Student: The target is a DUF1870 family protein from Enterobacteriaceae: MNRLALIACRRILFLEVEEAATHIAEVSQRTWRYYESGRTQIPATLAEKMEKLMQYHAVIKERMTKDADEHRQKGEGRQVVPYYLTFEDYQKETGLDDVIGFRLDQSVKASLYLEDKVVFY

The starting nanobody is: EVQLVESGGGLVQPGGSLTLSCAASGSTISDKYMAWYRQAPGKKRELVAGIYSDGNTNYMDSVKGRFTISRDNAKNSVYLQMNSLRAEDTAVYYCAAAEGYPYYYIYWGQGTLVTVSS

Predicted complex (target, then binder):
Amino acid sequence: MNRLALIACRRILFLEVEEAATHIAEVSQRTWRYYESGRTQIPATLAEKMEKLMQYHAVIKERMTKDADEHRQKGEGRQVVPYYLTFEDYQKETGLDDVIGFRLDQSVKASLYLEDKVVFY
Amino acid sequence: EVQLVESGGGLVQPGGSLTLSCAASGSTISDKYMAWYRQAPGKKRELVAGIYSDGNTNYMDSVKGRFTISRDNAKNSVYLQMNSLRAEDTAVYYCAAAEGYPYYYIYWGQGTLVTVSS
């Protein structure tokens, strides 16, 4: 994984630099920015974590796509799903307290919206 | 891959009790956050209760003191004890599992219907 792939993966996951630094790598924002600039080599363990998160995103997207497609095949139109704007609302409505999970939820749902699979409420 | 199967739903009178069961297969649930959700016709799906792998629990306000979530990792199962049932508790109840980290709900059951009526 090179610095451009790291940047692209972080953005696809809807992660801020601070969130990625803290919750994925357990490093400072400055250290994370050194990875993205190429000043510091990306550790193999960080690359593995990012690759696993991208696989996880794909699994979640596949399941939501299947649900949305089944909903439409029943003649019920596009599936209506909640879209959470804040971590606080996500925690309240799901019971989950994981920032990465929050951003995965946003990222996958945004992708499905782009593909005309879902609508938000 | 985890498969979740709910059971124990049915018709009960107000003030009655039911125990819902969620049997997991395909993988262990010992490292997972487990939850019960419910959805009444025409309403949003809502979290009822959750239980972390360490045994810590959380409940929605309207069920606190009436419902108890528990887990039995040896039986790979999760339970929801529902007491003092009310008409407003009528819904389809779903079991859900979130992976350890990052916690996100990947696995859902097909649901079991609970009807509370006189």

Tutor: All structures and binding effects discussed here are computed by a model rather than measured.

Student: I only have budget for variants that improve binding. Numbering sequentially along the nanobody, does N58R with Y104L and I106D qualify?

Tutor: It doesn't; predicted binding goes down. In the parent's CDR3 loop, Tyr104 rests against target Ile60 and Met64 and hydrogen-bonds to target Asp105, while Ile106 lies against target Tyr56 and Arg63. Binder Asn58 only grazes target Gly95. Leucine cannot make that hydrogen bond, and aspartate replaces a nonpolar contact with a charge. Either may hurt, but the variant has no reliable pose to confirm it.

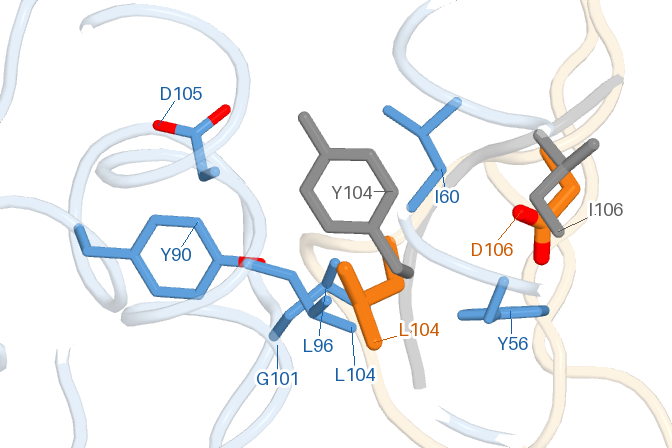
Y104L and I106D overlaid on the parent's pose, with old side chains gray, new ones orange, and target residues including Tyr56, Ile60 and Asp105 blue. These views use one predicted model apiece and draw its polar contacts as dashes; the text counts only contacts that most of the models share.

Student: Would you expect Y104L, Y105I and I106Y to help this binder engage the target?

Tutor: No, they should hinder engagement. Besides disturbing the same two CDR3 residues, this removes binder Tyr105, which covers target Thr94 and Leu96 and hydrogen-bonds to the Thr94 backbone. The new contacts are uncertain, but two aliphatic side chains may be poor substitutes for broad rings bearing hydroxyls.

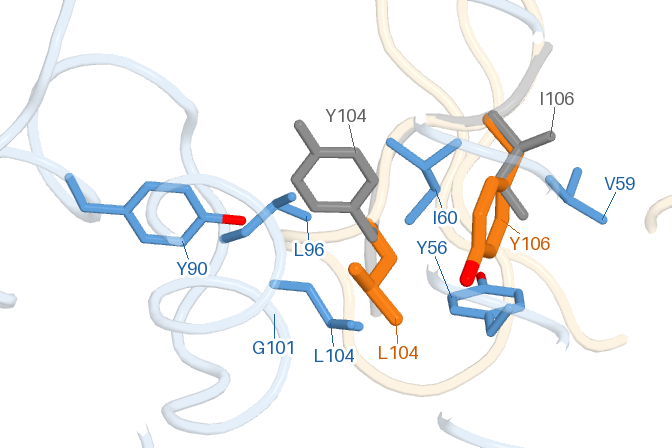
Y104L and I106Y overlaid on the parent's pose near target Tyr56, Val59 and Ile60.

Student: Do Y103F, Y104I and I106D improve affinity?

Tutor: No, predicted affinity drops, and the model cannot place the binder confidently. The parent's Tyr103 bonds to target Asp98 through its backbone, which phenylalanine could also do. That makes the changes at 104 and 106 likelier causes, though neither is isolated.

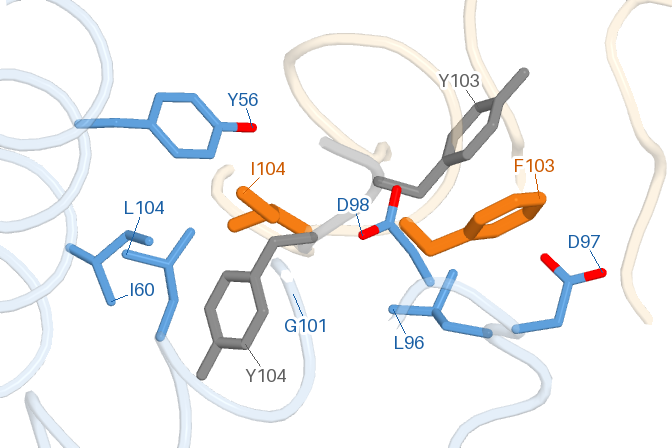
Y103F and Y104I overlaid on the parent's pose near target Ile60, Leu96 and Asp98.

Student: Does Y33S with E99L and I106W earn a place in my budget?

Tutor: It doesn't; computed binding goes down. In the parent, Tyr33 of CDR1 sits against target Leu96, and Glu99 and Ile106 both meet target Tyr56. Serine offers much less surface than tyrosine, and tryptophan may crowd the space isoleucine fills, but there is no dependable pose to check.

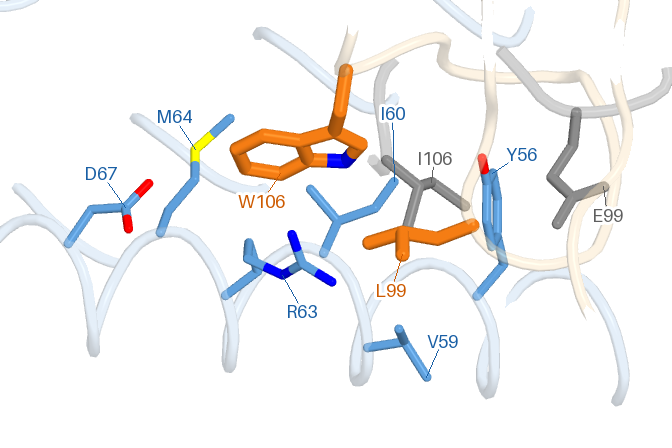
I106W and E99L near target Tyr56, Val59 and Arg63.

Student: Should E99D, Y101R and P102A help engagement?

Tutor: No, they should hinder it. Binder Pro102 nestles among target Leu53, Tyr56, Ile100 and Leu104, with a backbone hydrogen bond to Tyr56. Proline supplies nonpolar surface and stiffens a loop, so alanine may lose on both counts. The binder's Glu99 contact and the bond from its Tyr101 to the target's His23 backbone are also at risk, with the new arrangement unresolved.

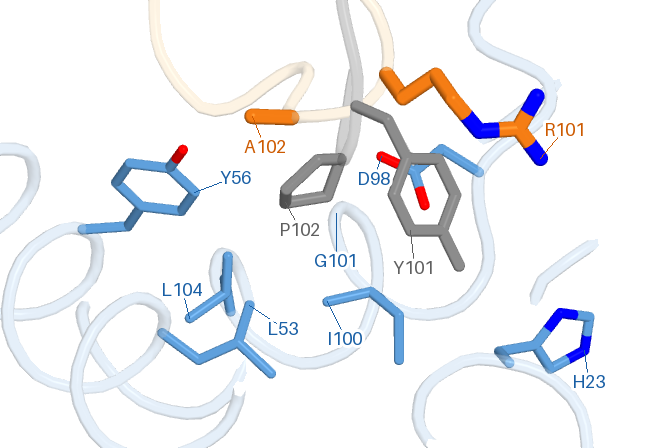
P102A and Y101R near target His23, Leu53, Tyr56 and Ile100.

Student: Can you tell me whether E99H, Y101N and P102A improve affinity?

Tutor: Modelled affinity drops, again without a trustworthy pose. Different replacements at binder positions 99 and 101 do not rescue the design. That fits a need for proline in the target's nonpolar patch, although both variants also give up the parent's Glu99 and Tyr101.

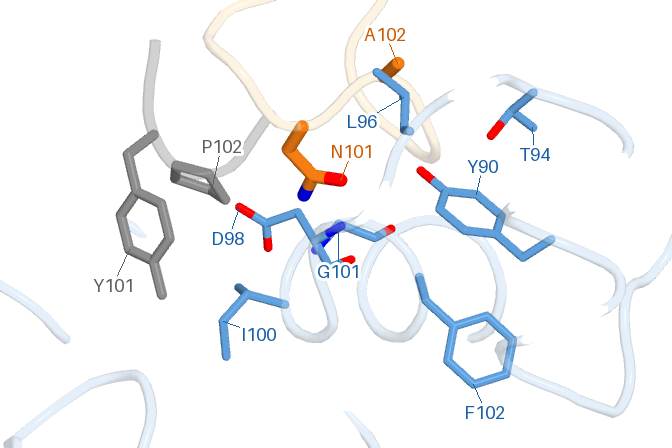
P102A and Y101N overlaid on the parent's pose near target Leu96, Asp98 and Ile100.

Student: Does Y101F with P102N and Y104F qualify for the budget?

Tutor: It doesn't; predicted binding falls. The phenylalanines keep the rings but lack hydroxyls for bonding to target His23 and Asp105, and asparagine brings a polar amide to proline's largely nonpolar site. Any of these could contribute, and the variant's contacts are too uncertain to tell.

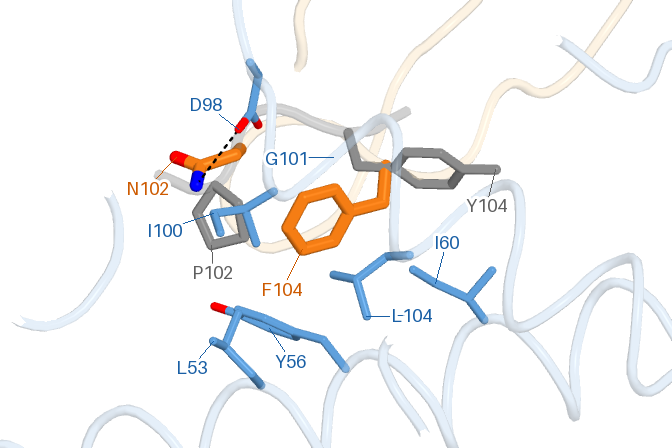
Y104F and P102N near target Leu53, Tyr56, Ile60 and Leu104.

Student: Would you expect Y103R, Y104D and Y105L to help?

Tutor: No, they should hinder engagement. Three consecutive CDR3 rings disappear, and no clear pose emerges. Aspartate seems ill suited to target Ile60 and Met64 and could be repelled by target Asp105, while leucine may cover target Thr94 and Leu96 less well.

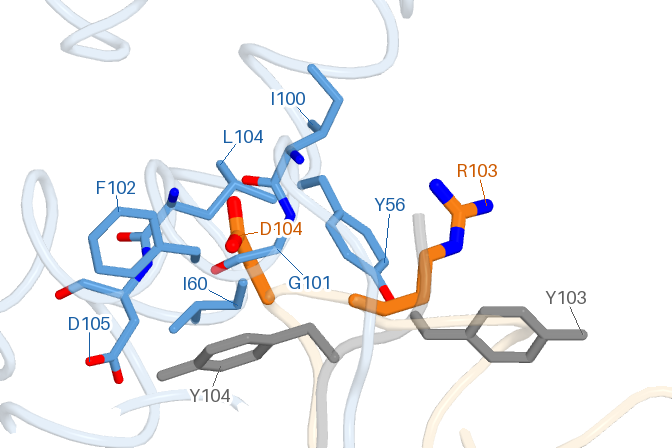
Y104D and Y103R overlaid on the parent's pose near target Tyr56, Ile60 and Asp105.

Student: Do N58Y, Y101K and I106A improve affinity?

Tutor: Yes, predicted affinity improves greatly, and this becomes the parent. In CDR2, Tyr58 now lies against target Gly95, which asparagine only grazes; glycine leaves its backbone accessible to a flat ring. The other two changes lighten contact. Binder Lys101 gives up the bond to target His23 and just brushes target Tyr56, and binder Ala106 scarcely reaches target Arg63.

Contacts shift elsewhere too. Binder Leu47 meets target Glu93, binder Tyr52 bonds to the target's Asp97 backbone, and the binder's Glu99 backbone bonds to target Tyr56. Binder Glu1 loses its salt bridge to target Arg63, and binder Tyr37 and Tyr104 lose hydrogen bonds to target Thr94 and Asp105, respectively. The gain may reflect this overall resettling, so no single change gets the credit.

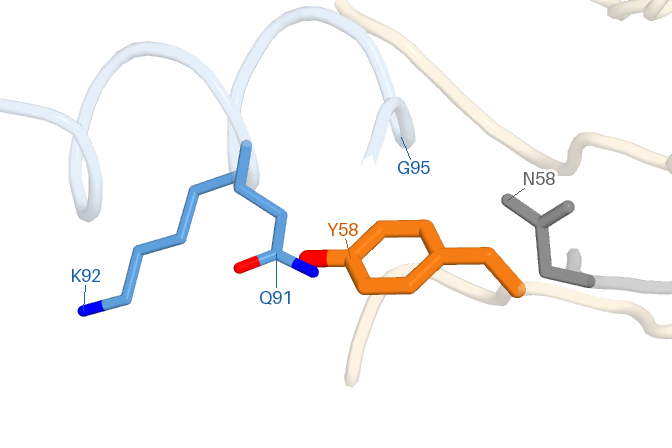
N58Y near target Gln91, Lys92 and Gly95.

Student: On this parent, is Y52L with G100F and A106E worth my budget?

Tutor: It isn't; predicted binding goes down sharply, leaving no reliable pose. Leucine cannot reproduce the bonds from binder Tyr52 to the backbone of target Gly95 and Asp97. Binder Gly100 skims target Tyr56, and phenylalanine there may crowd the loop or restrict its shape. Glutamate might pair with target Arg63, but any such benefit is insufficient.

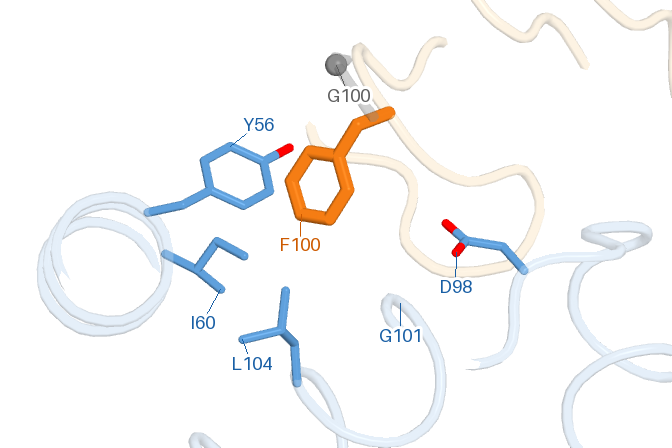
G100F overlaid on the parent's pose near target Tyr56, Ile60 and Asp98.

Student: Would you expect Y52V, Y103A and Y107A to help engagement?

Tutor: Yes, they should help, and this variant becomes the parent. Binder Val52 and Ala107 make no lasting target contact, giving up Tyr52's hydrogen bonds and Tyr107's light touch on target Arg63. Binder Ala103 only brushes target Tyr56, Tyr90 and Leu96, whereas Tyr103 presses on target Leu96 and Asp98 and makes a backbone bond to the latter.

Meanwhile, binder Pro102 gains contact with target Asp98 and Gly101, so trimming bulky rings may let the loop seat better. Yet binder Tyr33 and Glu99 lose hydrogen bonds, and binder Tyr58 leaves target Gly95. The contacts alone do not explain the improvement.

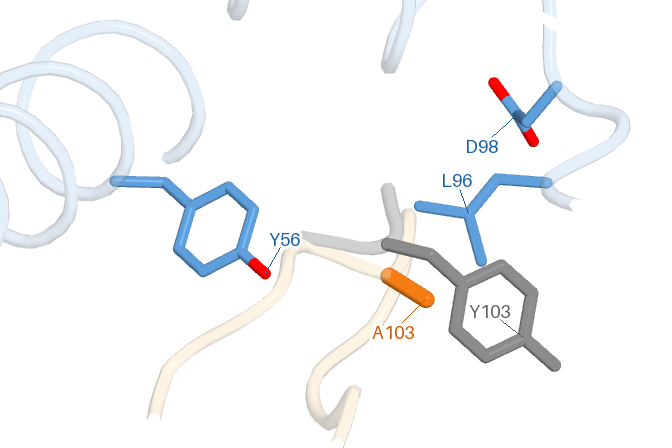
Y103A near target Tyr56, Leu96 and Asp98.

Student: Is affinity improved by Y58R, Y104I and Y105L?

Tutor: No, computed affinity drops steeply. In this parent, Tyr58 merely grazes target Lys92, but Tyr104 spans target Tyr56, Ile60 and Arg63, and Tyr105 still holds target Thr94 and Leu96. Losing the two CDR3 rings is the likelier cause, though the new contacts are unresolved.

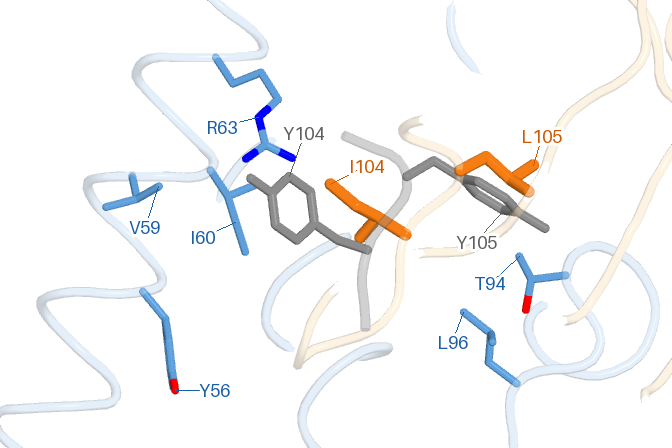
Y104I and Y105L near target Tyr56, Ile60, Arg63, Thr94 and Leu96.

Student: Does Y58W with Y104W and A106Q make the budget?

Tutor: It doesn't; predicted binding is far weaker, and the pose is uncertain. Tryptophan keeps positions 58 and 104 aromatic but adds bulk. The parent's Ala106 now makes a backbone hydrogen bond to target Arg63, and larger side chains at 104 or 106 might prevent that close approach.

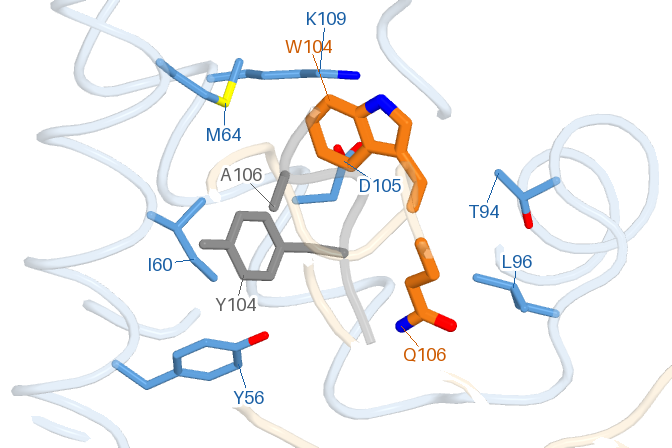
Y104W and A106Q near target Tyr56, Ile60 and Met64.

Student: Should Y33L, G100F and Y104F help the binder engage?

Tutor: No, they should hinder it severely. The binder loses the Tyr33 ring lying over target Gly95 and Leu96, the flexibility of Gly100 and the hydroxyl of Tyr104. With these changes combined and no dependable pose, we cannot say whether that hydroxyl matters by itself.

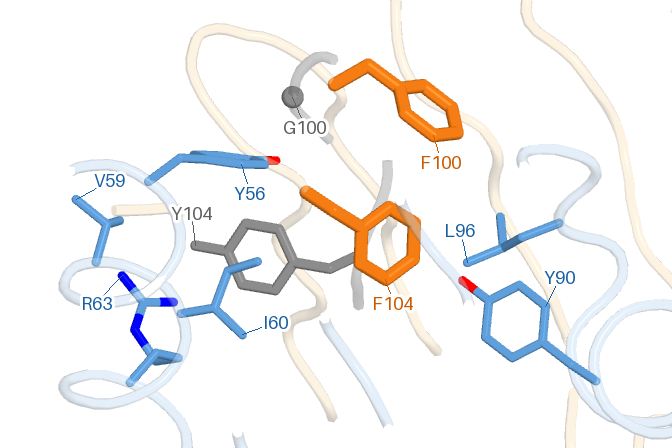
Y104F and G100F overlaid on the parent's pose near target Tyr56, Ile60 and Arg63.

Student: Do P102A, A103D and Y105K raise affinity?

Tutor: No, modelled affinity drops a long way. The parent's Pro102 fits among target Tyr56, Asp98, Ile100, Gly101 and Leu104, a space alanine would fill less well. The new aspartate could repel target Asp98, and lysine offers no ring to target Thr94 and Leu96. These are inferences from the parent, since the variant's placement is unclear.

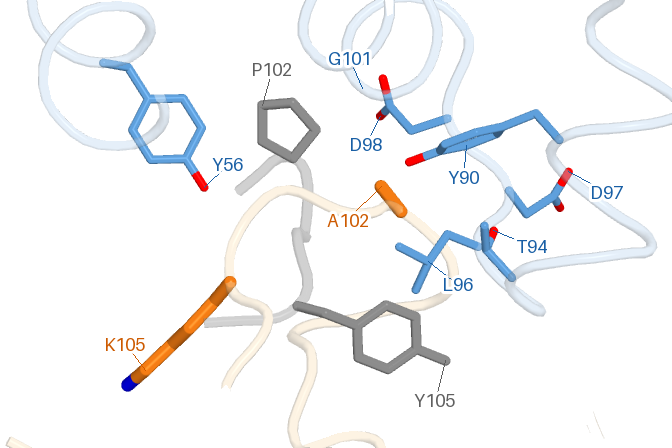
P102A and Y105K overlaid on the parent's pose near target Tyr56, Thr94, Leu96 and Asp98.

Student: Would A98G with G100N and Y105N qualify for my budget?

Tutor: It wouldn't; predicted binding falls heavily, with no settled pose. Binder Ala98 and Gly100 only skim target Leu96 and Tyr56, respectively, so changing them may mainly affect loop shape. Asparagine at 105 is probably too short and polar to replace tyrosine against target Thr94 and Leu96.

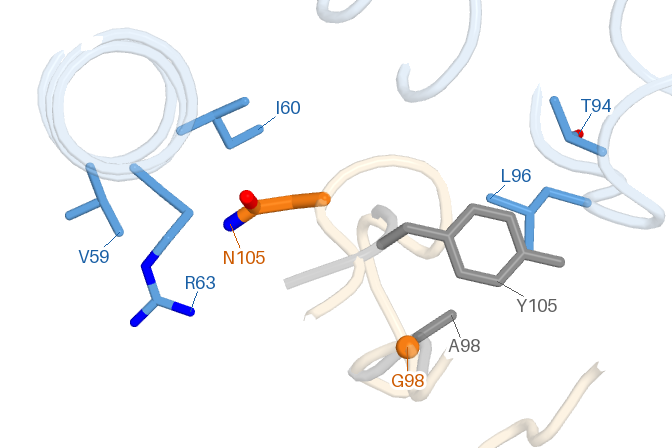
Y105N and A98G overlaid on the parent's pose near target Arg63, Thr94 and Leu96.

Student: Can you tell me whether P102A, A103K and A106V improve affinity?

Tutor: Predicted affinity drops sharply, even with binder Tyr104 and Tyr105 intact. Losing proline's fit against target Tyr56 and Ile100 is again a suspect. However, lysine adds length and charge near target Leu96, and branched valine could disturb the backbone bond to target Arg63. No reliable pose distinguishes these possibilities.

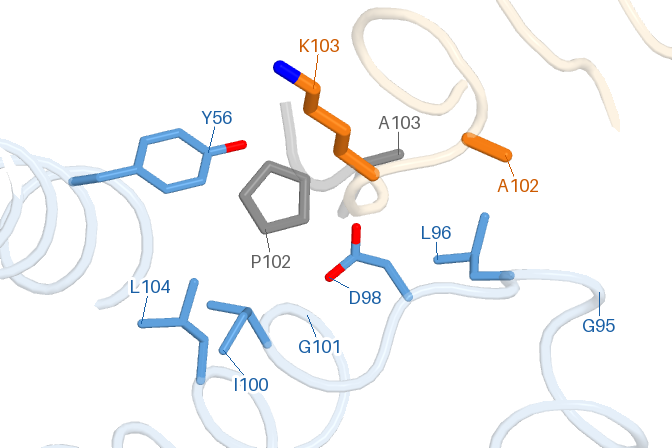
P102A and A103K overlaid on the parent's pose near target Tyr56, Leu96, Asp98 and Ile100.

Student: Which design comes out best overall?

Tutor: The one carrying N58Y, Y101K and I106A together with Y52V, Y103A and Y107A. It is predicted to bind far better than the starting nanobody, with moderate confidence in its interface.

Its sequence is: EVQLVESGGGLVQPGGSLTLSCAASGSTISDKYMAWYRQAPGKKRELVAGIVSDGNTYYMDSVKGRFTISRDNAKNSVYLQMNSLRAEDTAVYYCAAAEGKPAYYAAWGQGTLVTVSS

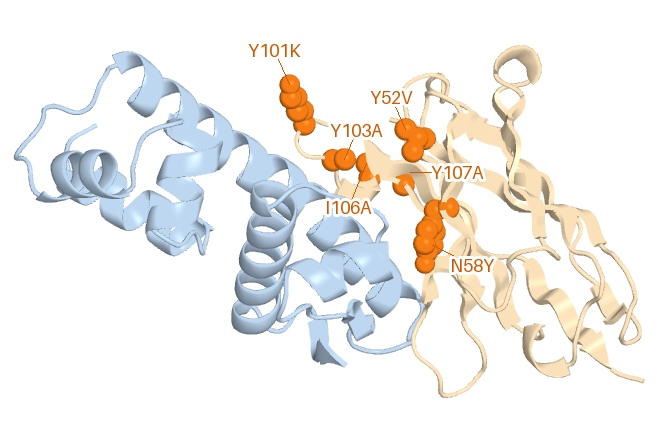
The final complex, with the target pale blue, the binder pale orange, and side chains that differ from the start as orange spheres.

Student: What does this target want from a binder?

Tutor: The predictions favor a CDR3 built around a compact, rigid proline and two tyrosines. Pro102 sits against target Tyr56, Asp98, Ile100, Gly101 and Leu104, its backbone bonded to Tyr56. Tyr104 lies along the target helix bearing Tyr56, Ile60 and Arg63. Tyr105 covers target Thr94 and Leu96 and bonds to the Thr94 backbone.

Around them, the ring of binder Tyr33 covers target Gly95 and Leu96. From the framework, Tyr37 bonds to the target's Glu93 backbone, Leu47 meets target Glu93 and Thr94, and Lys44 rests on target Tyr121.

The favored combinations also have small side chains beside the main contacts: alanine at binder positions 103, 106 and 107, with the backbone at 106 bonding to target Arg63. The predictions argue against replacing the binder's Pro102, Tyr104, Tyr105 or Tyr33, or enlarging its Gly100 or Ala106. Every variant that does so fares worse, though always with other changes alongside, so the evidence is firmer for the pattern than for any single substitution.